# Designing a nanobody against vaccinia virus A33

How does a binder grip loops crowded with charged and polar side chains that are already comfortable in water? This site on vaccinia virus protein A33 offers acidic and basic groups, exposed backbone and only a little hydrophobic surface. Our binder is a 118-residue nanobody (VHH).

Target sequence: STTQYDHKESCNGLYYQGSCYILHSDYQMFSDAAANCTAESSTLPNKSDVMITWLIDYVEDTWGSDGNPITKTTSDYQDSDVSQEVRKYFCVKTMN

Starting nanobody: QVQLQESGGGLVQAGGSLRLSCAASGTILRIDYMGWYRQAPGKERELVAGIDYYGIATYADSVKSRFTISRDNAKNTVYLQMNSLKPEDTAVYYCAAVLNRPRRRLYWGQGTQVTVSS

Modelled complex:
Amino acid sequence: STTQYDHKESCNGLYYQGSCYILHSDYQMFSDAAANCTAESSTLPNKSDVMITWLIDYVEDTWGSDGNPITKTTSDYQDSDVSQEVRKYFCVKTMN
Amino acid sequence: QVQLQESGGGLVQAGGSLRLSCAASGTILRIDYMGWYRQAPGKERELVAGIDYYGIATYADSVKSRFTISRDNAKNTVYLQMNSLKPEDTAVYYCAAVLNRPRRRLYWGQGTQVTVSS
Repeated sequence: STTQYDHKESCNGLYYQGSCYILHSDYQMFSDAAANCTAESSTLPNKSDVMITWLIDYVEDTWGSDGNPITKTTSDYQDSDVSQEVRKYFCVKTMN
Repeated sequence: QVQLQESGGGLVQAGGSLRLSCAASGTILRIDYMGWYRQAPGKERELVAGIDYYGIATYADSVKSRFTISRDNAKNTVYLQMNSLKPEDTAVYYCAAVLNRPRRRLYWGQGTQVTVSS
């Protein structure tokens, strides 16, 4: 059997390098988005994992694992206060 | 900068239907997300349904298949068609919106009471 092929077919989202990125279209605060992903045995995307990939065009302006929205730049905006903001988010699960 | 006005709430018998409407007004160009939340006495406010600018809808598990959210972007209005209502759907229903800029904050309406009698 081909377990790698089975993993891709079981991903109900965007498959990239062994991980499945599943979009949640509801807008949530960071802490709620992170908790929702944890409840699905998943995490929010790491910015560095997606930054220079085709995934960036999907995950831009969604929550990242560091508590900031994912941007196409490498710098954080120190003056941005996102504590009251809500965004869509992806939950990422490594397919094993 | 945005005002949300809910309408369509009221009293209905179990098994019945209601249609909620929420119109957004103010100096806005685009609403990226509109949704309905509800809060029953003694409970936390919870998401019922939301819909993004492109029409992608999300529903709470408890209302899936019974409620339908839709939006009219030209009128900046969101609708919630609520079918097969149950007493546990009784709550104040709040309209919420997220603008495309400058911040992704939720803006809230005043709420409309929905009461489902057995």

Every structure and outcome here is a computed prediction, with no laboratory measurement behind it. Numbering runs sequentially along each chain and follows no antibody scheme. Mutations are always in the binder, and each mutant is compared with the parent, the best design so far.

At the start, binder Y33 and V98 rest against target Y27, and binder L106 against target V86. Binder D52, R103 and R104 form salt bridges with target K88, E85 and D61, respectively.

## CDR3 and the neighbouring loops

Q: What do R104P and L106F do together in CDR3?

A: The pair is predicted to be neutral, so the parent stays. Proline gives up the salt bridge to target D61 but removes a positive charge near target R87, and the backbone hydrogen bond to target V86 survives. F106 reaches target Y27 as well as V86, and binder V98 gains contact with V86. Gains and losses may cancel.

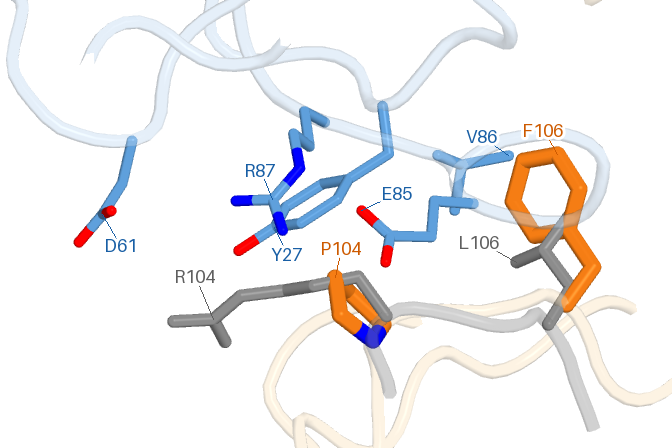
R104P and L106F near target Y27, D61 and E85 to R87, with old side chains gray, new ones orange and target residues blue. The close-ups each come from a single predicted structure, whose polar contacts are dashed; a bond that most other predictions lack is treated as absent in the text.

Q: How does Y33K with R104K fare?

A: This mutant underperforms in silico. In the parent, Y33 in CDR1 lies against target D26 and Y27, while R104 pairs with target D61. The mutant cannot be placed reliably, so its contacts are unknown. Lysine lacks tyrosine's flat ring and arginine's broad charged tip, and either loss could matter.

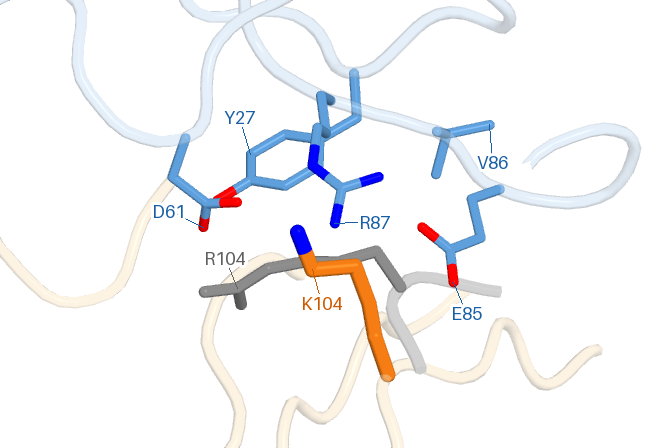
R104K, laid onto the parent's pose, near target Y27, D61 and E85 to R87.

Q: What follows from T58A plus R105P?

A: The predicted effect is strongly negative, and no dependable binding arrangement emerges. T58 in CDR2 had contacted target D26, while R105 only grazed target Q84 and E85. Alanine offers less surface and proline restricts the backbone, but their effects cannot be separated here.

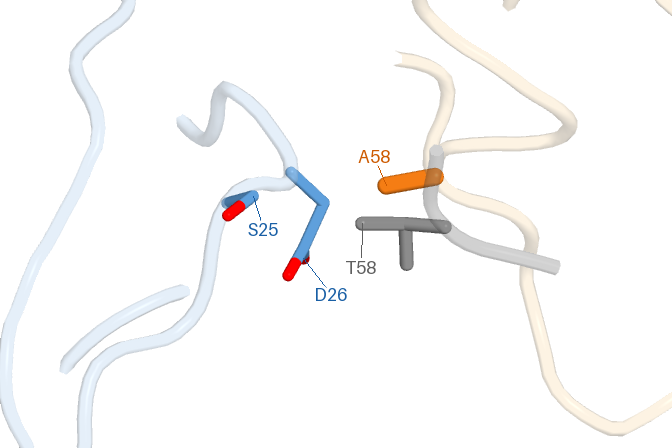
T58A beside target S25 and D26.

Q: What about T58K with L106F?

A: The combination is predicted to be deleterious. The parent's T58 meets target D26 and its L106 meets target V86, but the mutant's position is uncertain. Lysine might seem a natural partner for aspartate, yet nothing here supports such a pairing.

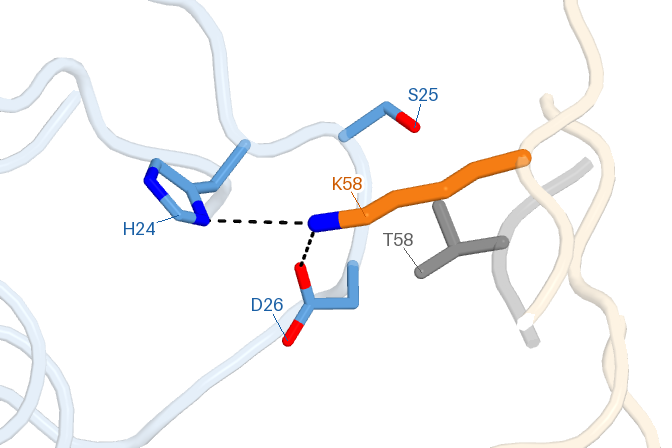
T58K beside target H24, S25 and D26.

Q: What happens with D32N in CDR1?

A: It underperforms in silico, with no well-defined placement. D32 only brushes target Y27, and asparagine keeps its size while removing its charge. That faint contact does not explain the result.

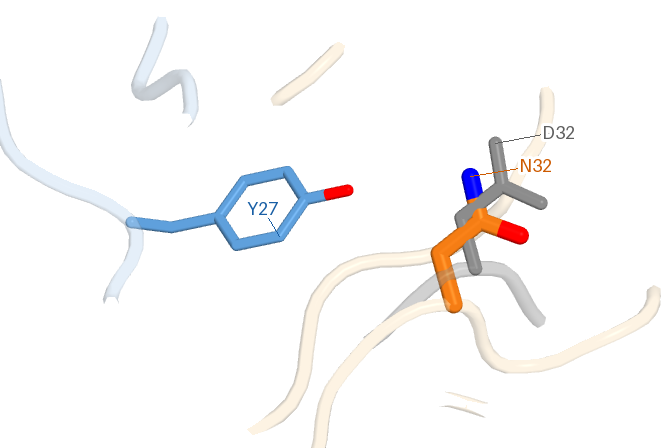
D32N beside target Y27.

## The CDR3 flank beside target V86

Q: How do R101T and L106F perform together?

A: The mutant outperforms in silico and becomes the parent. Position 101 has no consistent target contact before or after. Leucine at 106 reached only target V86, whereas phenylalanine also meets target Y27, a plausible benefit, though neither mutation is isolated.

Elsewhere, binder Y37 gains a hydrogen bond to the backbone of target Y27, and R103 a salt bridge to target D79. Binder R104 trades contact with target E85 for Y27.

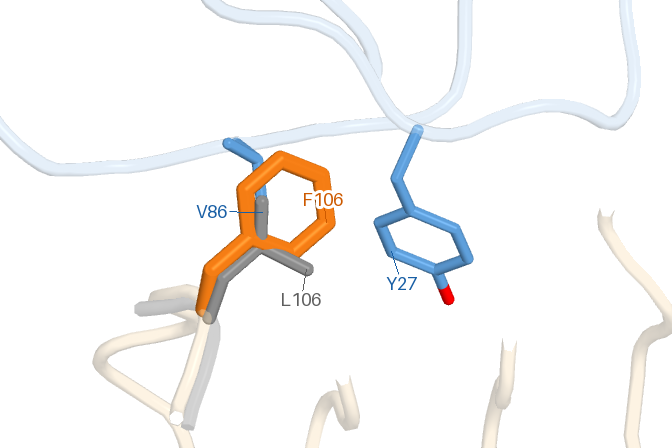
L106F beside target Y27 and V86.

Q: What does R105V do?

A: Its predicted effect is positive, and it is carried forward. Arginine skimmed target Q84 and V86, and valine does likewise, adding a light touch on E85. The recently gained Y37 hydrogen bond and R103 bridge to target D79 disappear. Contacts do not explain the gain, though valine may favor an extended backbone here.

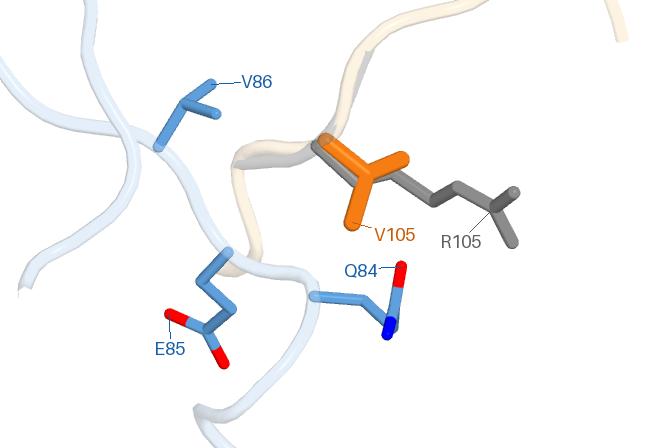
R105V beside target Q84, E85 and V86.

## CDR2 opposite target K88

Q: What is the effect of D52S?

A: It is predicted to be highly deleterious. Aspartate formed a salt bridge with target K88, while the shorter, uncharged serine holds no lasting contact. Binder P102 also loses its backbone hydrogen bond to target R87, although Y37 regains its bond to target Y27. The charge pair probably helps anchor the interface.

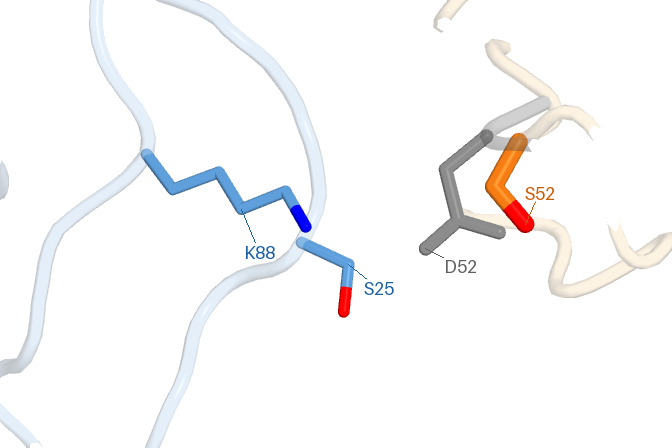
D52S near target S25 and K88.

Q: And D52R?

A: This mutant underperforms badly in silico and finds no reliable fit. A long, positive side chain replaces the acidic partner of target K88. Together with the serine result, this suggests that the position needs negative charge.

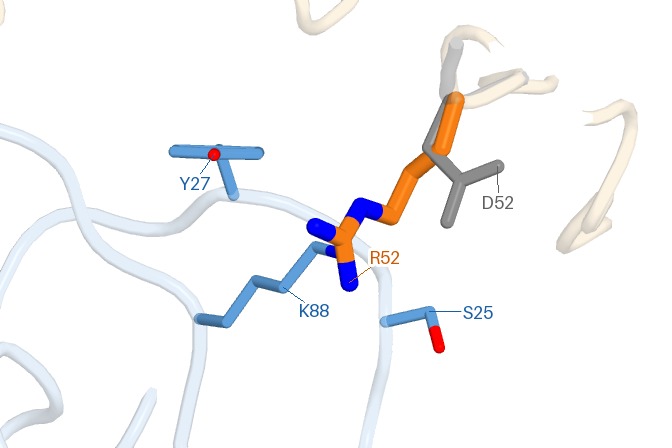
D52R, laid onto the parent's pose, near target S25, Y27 and K88.

## Around target S25 and Y27

Q: How does V98A in CDR3 fare?

A: The predicted effect is large and negative. Alanine still touches target Y27, as valine did, but binder I56 loses contact with target S25, and binder R104 with target R87. Valine's two extra methyl groups may help seat the whole nanobody.

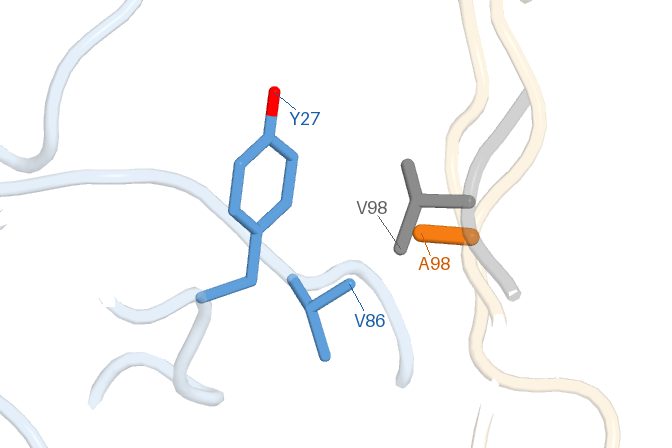
V98A near target Y27 and V86.

Q: What comes of I56L with V105N?

A: The pair is predicted to be strongly deleterious, and its placement is unresolved. In the parent, I56 in CDR2 sits against target S25, and V105 lightly meets target Q84 to V86. Both mutations remove branching next to the backbone, and asparagine adds polarity. Either could be responsible.

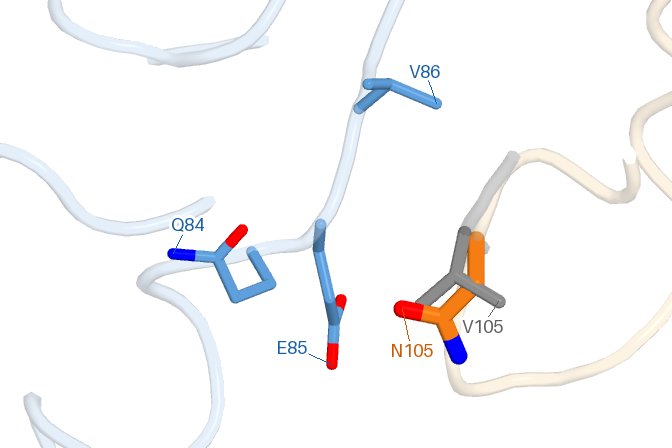
V105N beside target Q84, E85 and V86.

Q: What does F106V change?

A: It underperforms in silico by a wide margin. Phenylalanine spanned target Y27 and V86, but valine reaches only V86, and binder Y33 loses contact with target D26. This single mutation suggests that position 106 benefits from enough bulk to link both target loops.

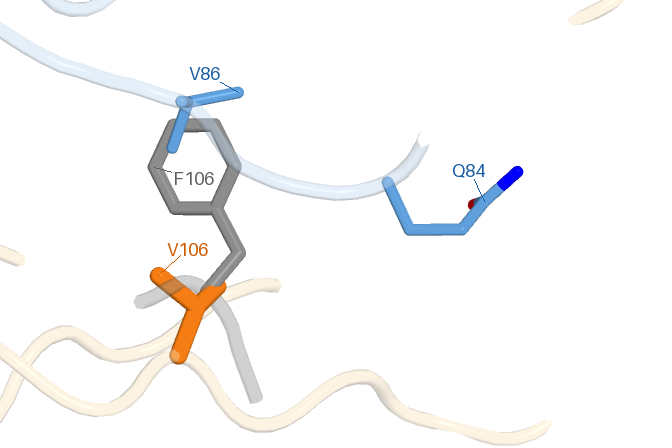
F106V, with the parent laid onto the mutant's pose, near target Q84 and V86.

Q: How do D52S and I56R behave together?

A: Their predicted effect is sharply negative. R56 keeps isoleucine's contact with target S25, and binder T58 gains a hydrogen bond to that serine, but the bridge to target K88 is gone. D52S alone was already very costly in the predictions, so this says little about R56.

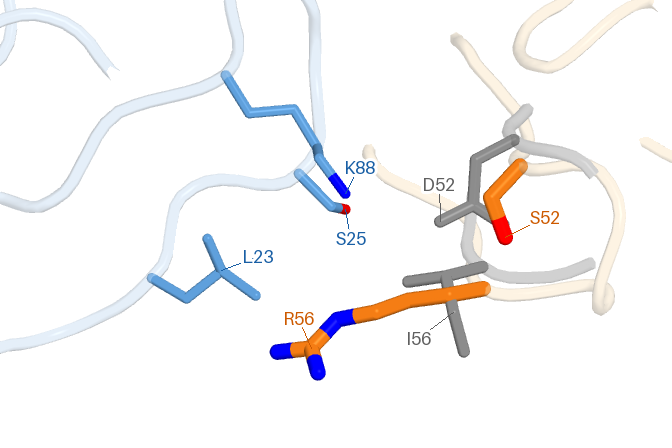
I56R and D52S near target L23, S25 and K88.

## CDR3 along target E85 to R87

Q: What does R104P do on its own?

A: It is predicted to be beneficial and joins the parent. Proline keeps the backbone hydrogen bond to target V86 and the contact with R87, while binder V98 now reaches V86. The salt bridge to target D61 is lost. Removing positive charge near R87 and stiffening the loop may outweigh that loss. The earlier neutral pair was made in a different parent, which may matter.

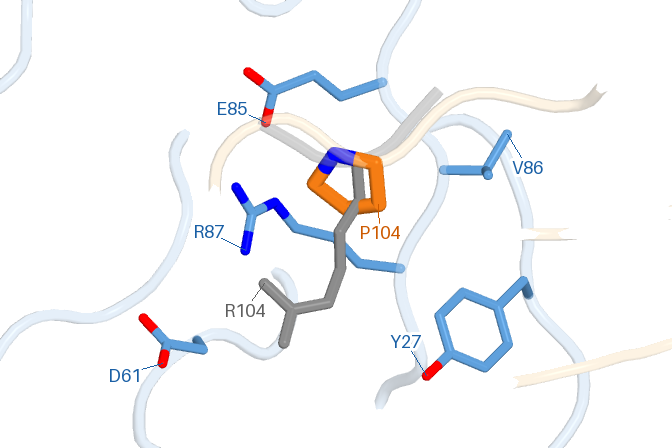
R104P near target Y27, D61 and E85 to R87.

Q: What about I56V with V105P?

A: The mutant falls far behind, underperforming in silico without a trustworthy placement. Valine shortens the side chain that met target S25, and proline replaces a light contact with target Q84 to V86. Both mutants carrying P105 score poorly, hinting at a backbone constraint, but each has a second mutation.

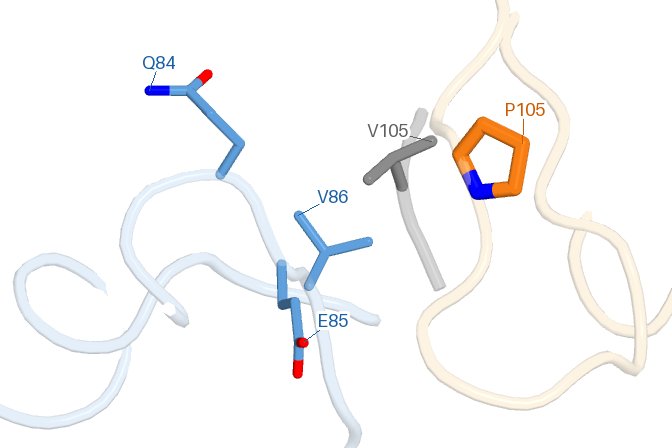
V105P, laid onto the parent's pose, beside target Q84, E85 and V86.

Q: How does I56L with P104F perform?

A: It is predicted to be markedly deleterious. L56 still meets target S25, and F104 retains proline's contact with target R87 and backbone bond to V86. Binder T58 gains a hydrogen bond to S25, but V98 loses V86 and P102 loses its backbone bond to R87. The loop may sit less snugly, though neither mutation can be singled out.

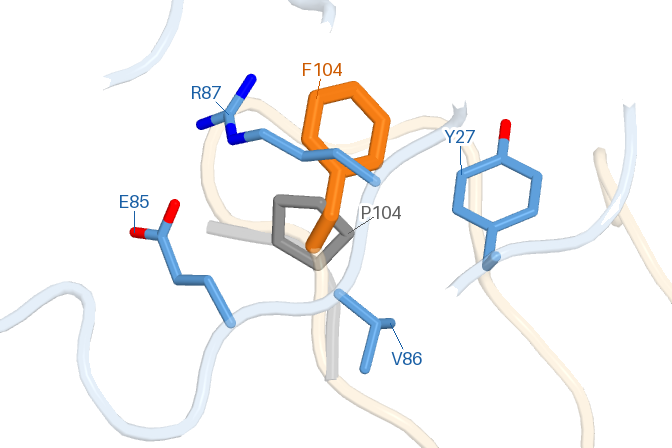
P104F near target Y27 and E85 to R87.

## CDR1 against target D26 and Y27

Q: What is the effect of Y33G?

A: The predicted effect is severely negative, and the binding arrangement becomes uncertain. Glycine removes the whole side chain that covered target D26 and Y27 and loosens the backbone. Like the earlier mutant containing Y33K, this is consistent with a need for the aromatic ring.

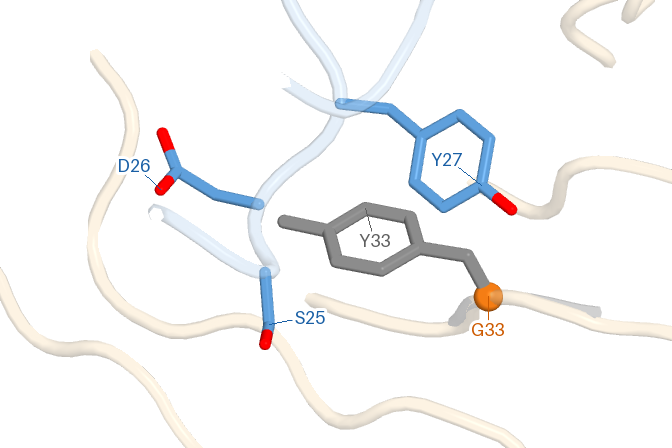
Y33G, laid onto the parent's pose, near target S25, D26 and Y27.

## What this target wants

The best design carries R101T, R104P, R105V and L106F. It far outperforms the starting nanobody in silico, although its predicted interface is only moderately confident.

Final nanobody: QVQLQESGGGLVQAGGSLRLSCAASGTILRIDYMGWYRQAPGKERELVAGIDYYGIATYADSVKSRFTISRDNAKNTVYLQMNSLKPEDTAVYYCAAVLNTPRPVFYWGQGTQVTVSS

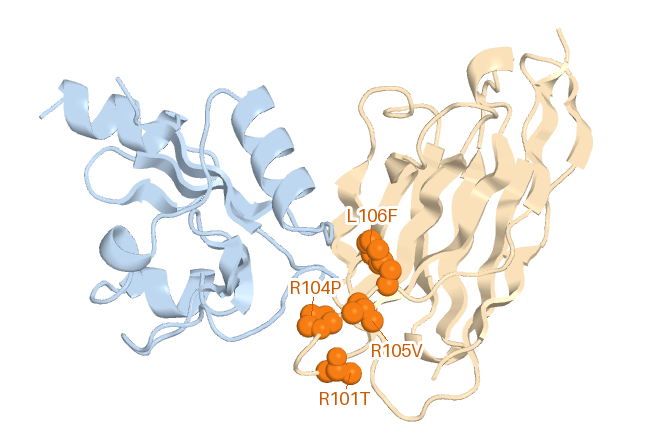
The final complex, with the target pale blue, the binder pale orange and side chains that differ from the start as orange spheres.

The predictions favor hydrophobic cover over target Y27 and V86, supplied by aromatic rings at binder positions 33 and 106 and valine at 98. They also favor aspartate at 52, opposite target K88. In CDR3, binder P102 and P104 make backbone hydrogen bonds with target R87 and V86, and valine is preferred to arginine at 105. Binder R103 pairs with target E85 and bonds to the backbone of D81, but was never varied. Binder I56 and T58 meet target S25 and D26 and seem worth keeping, though they were changed only in pairs.

The predictions argue against shrinking binder positions 33, 98 or 106, removing the acid at 32 or 52, and keeping arginine at 104 beside target R87. More tentatively, they also disfavor proline at 105.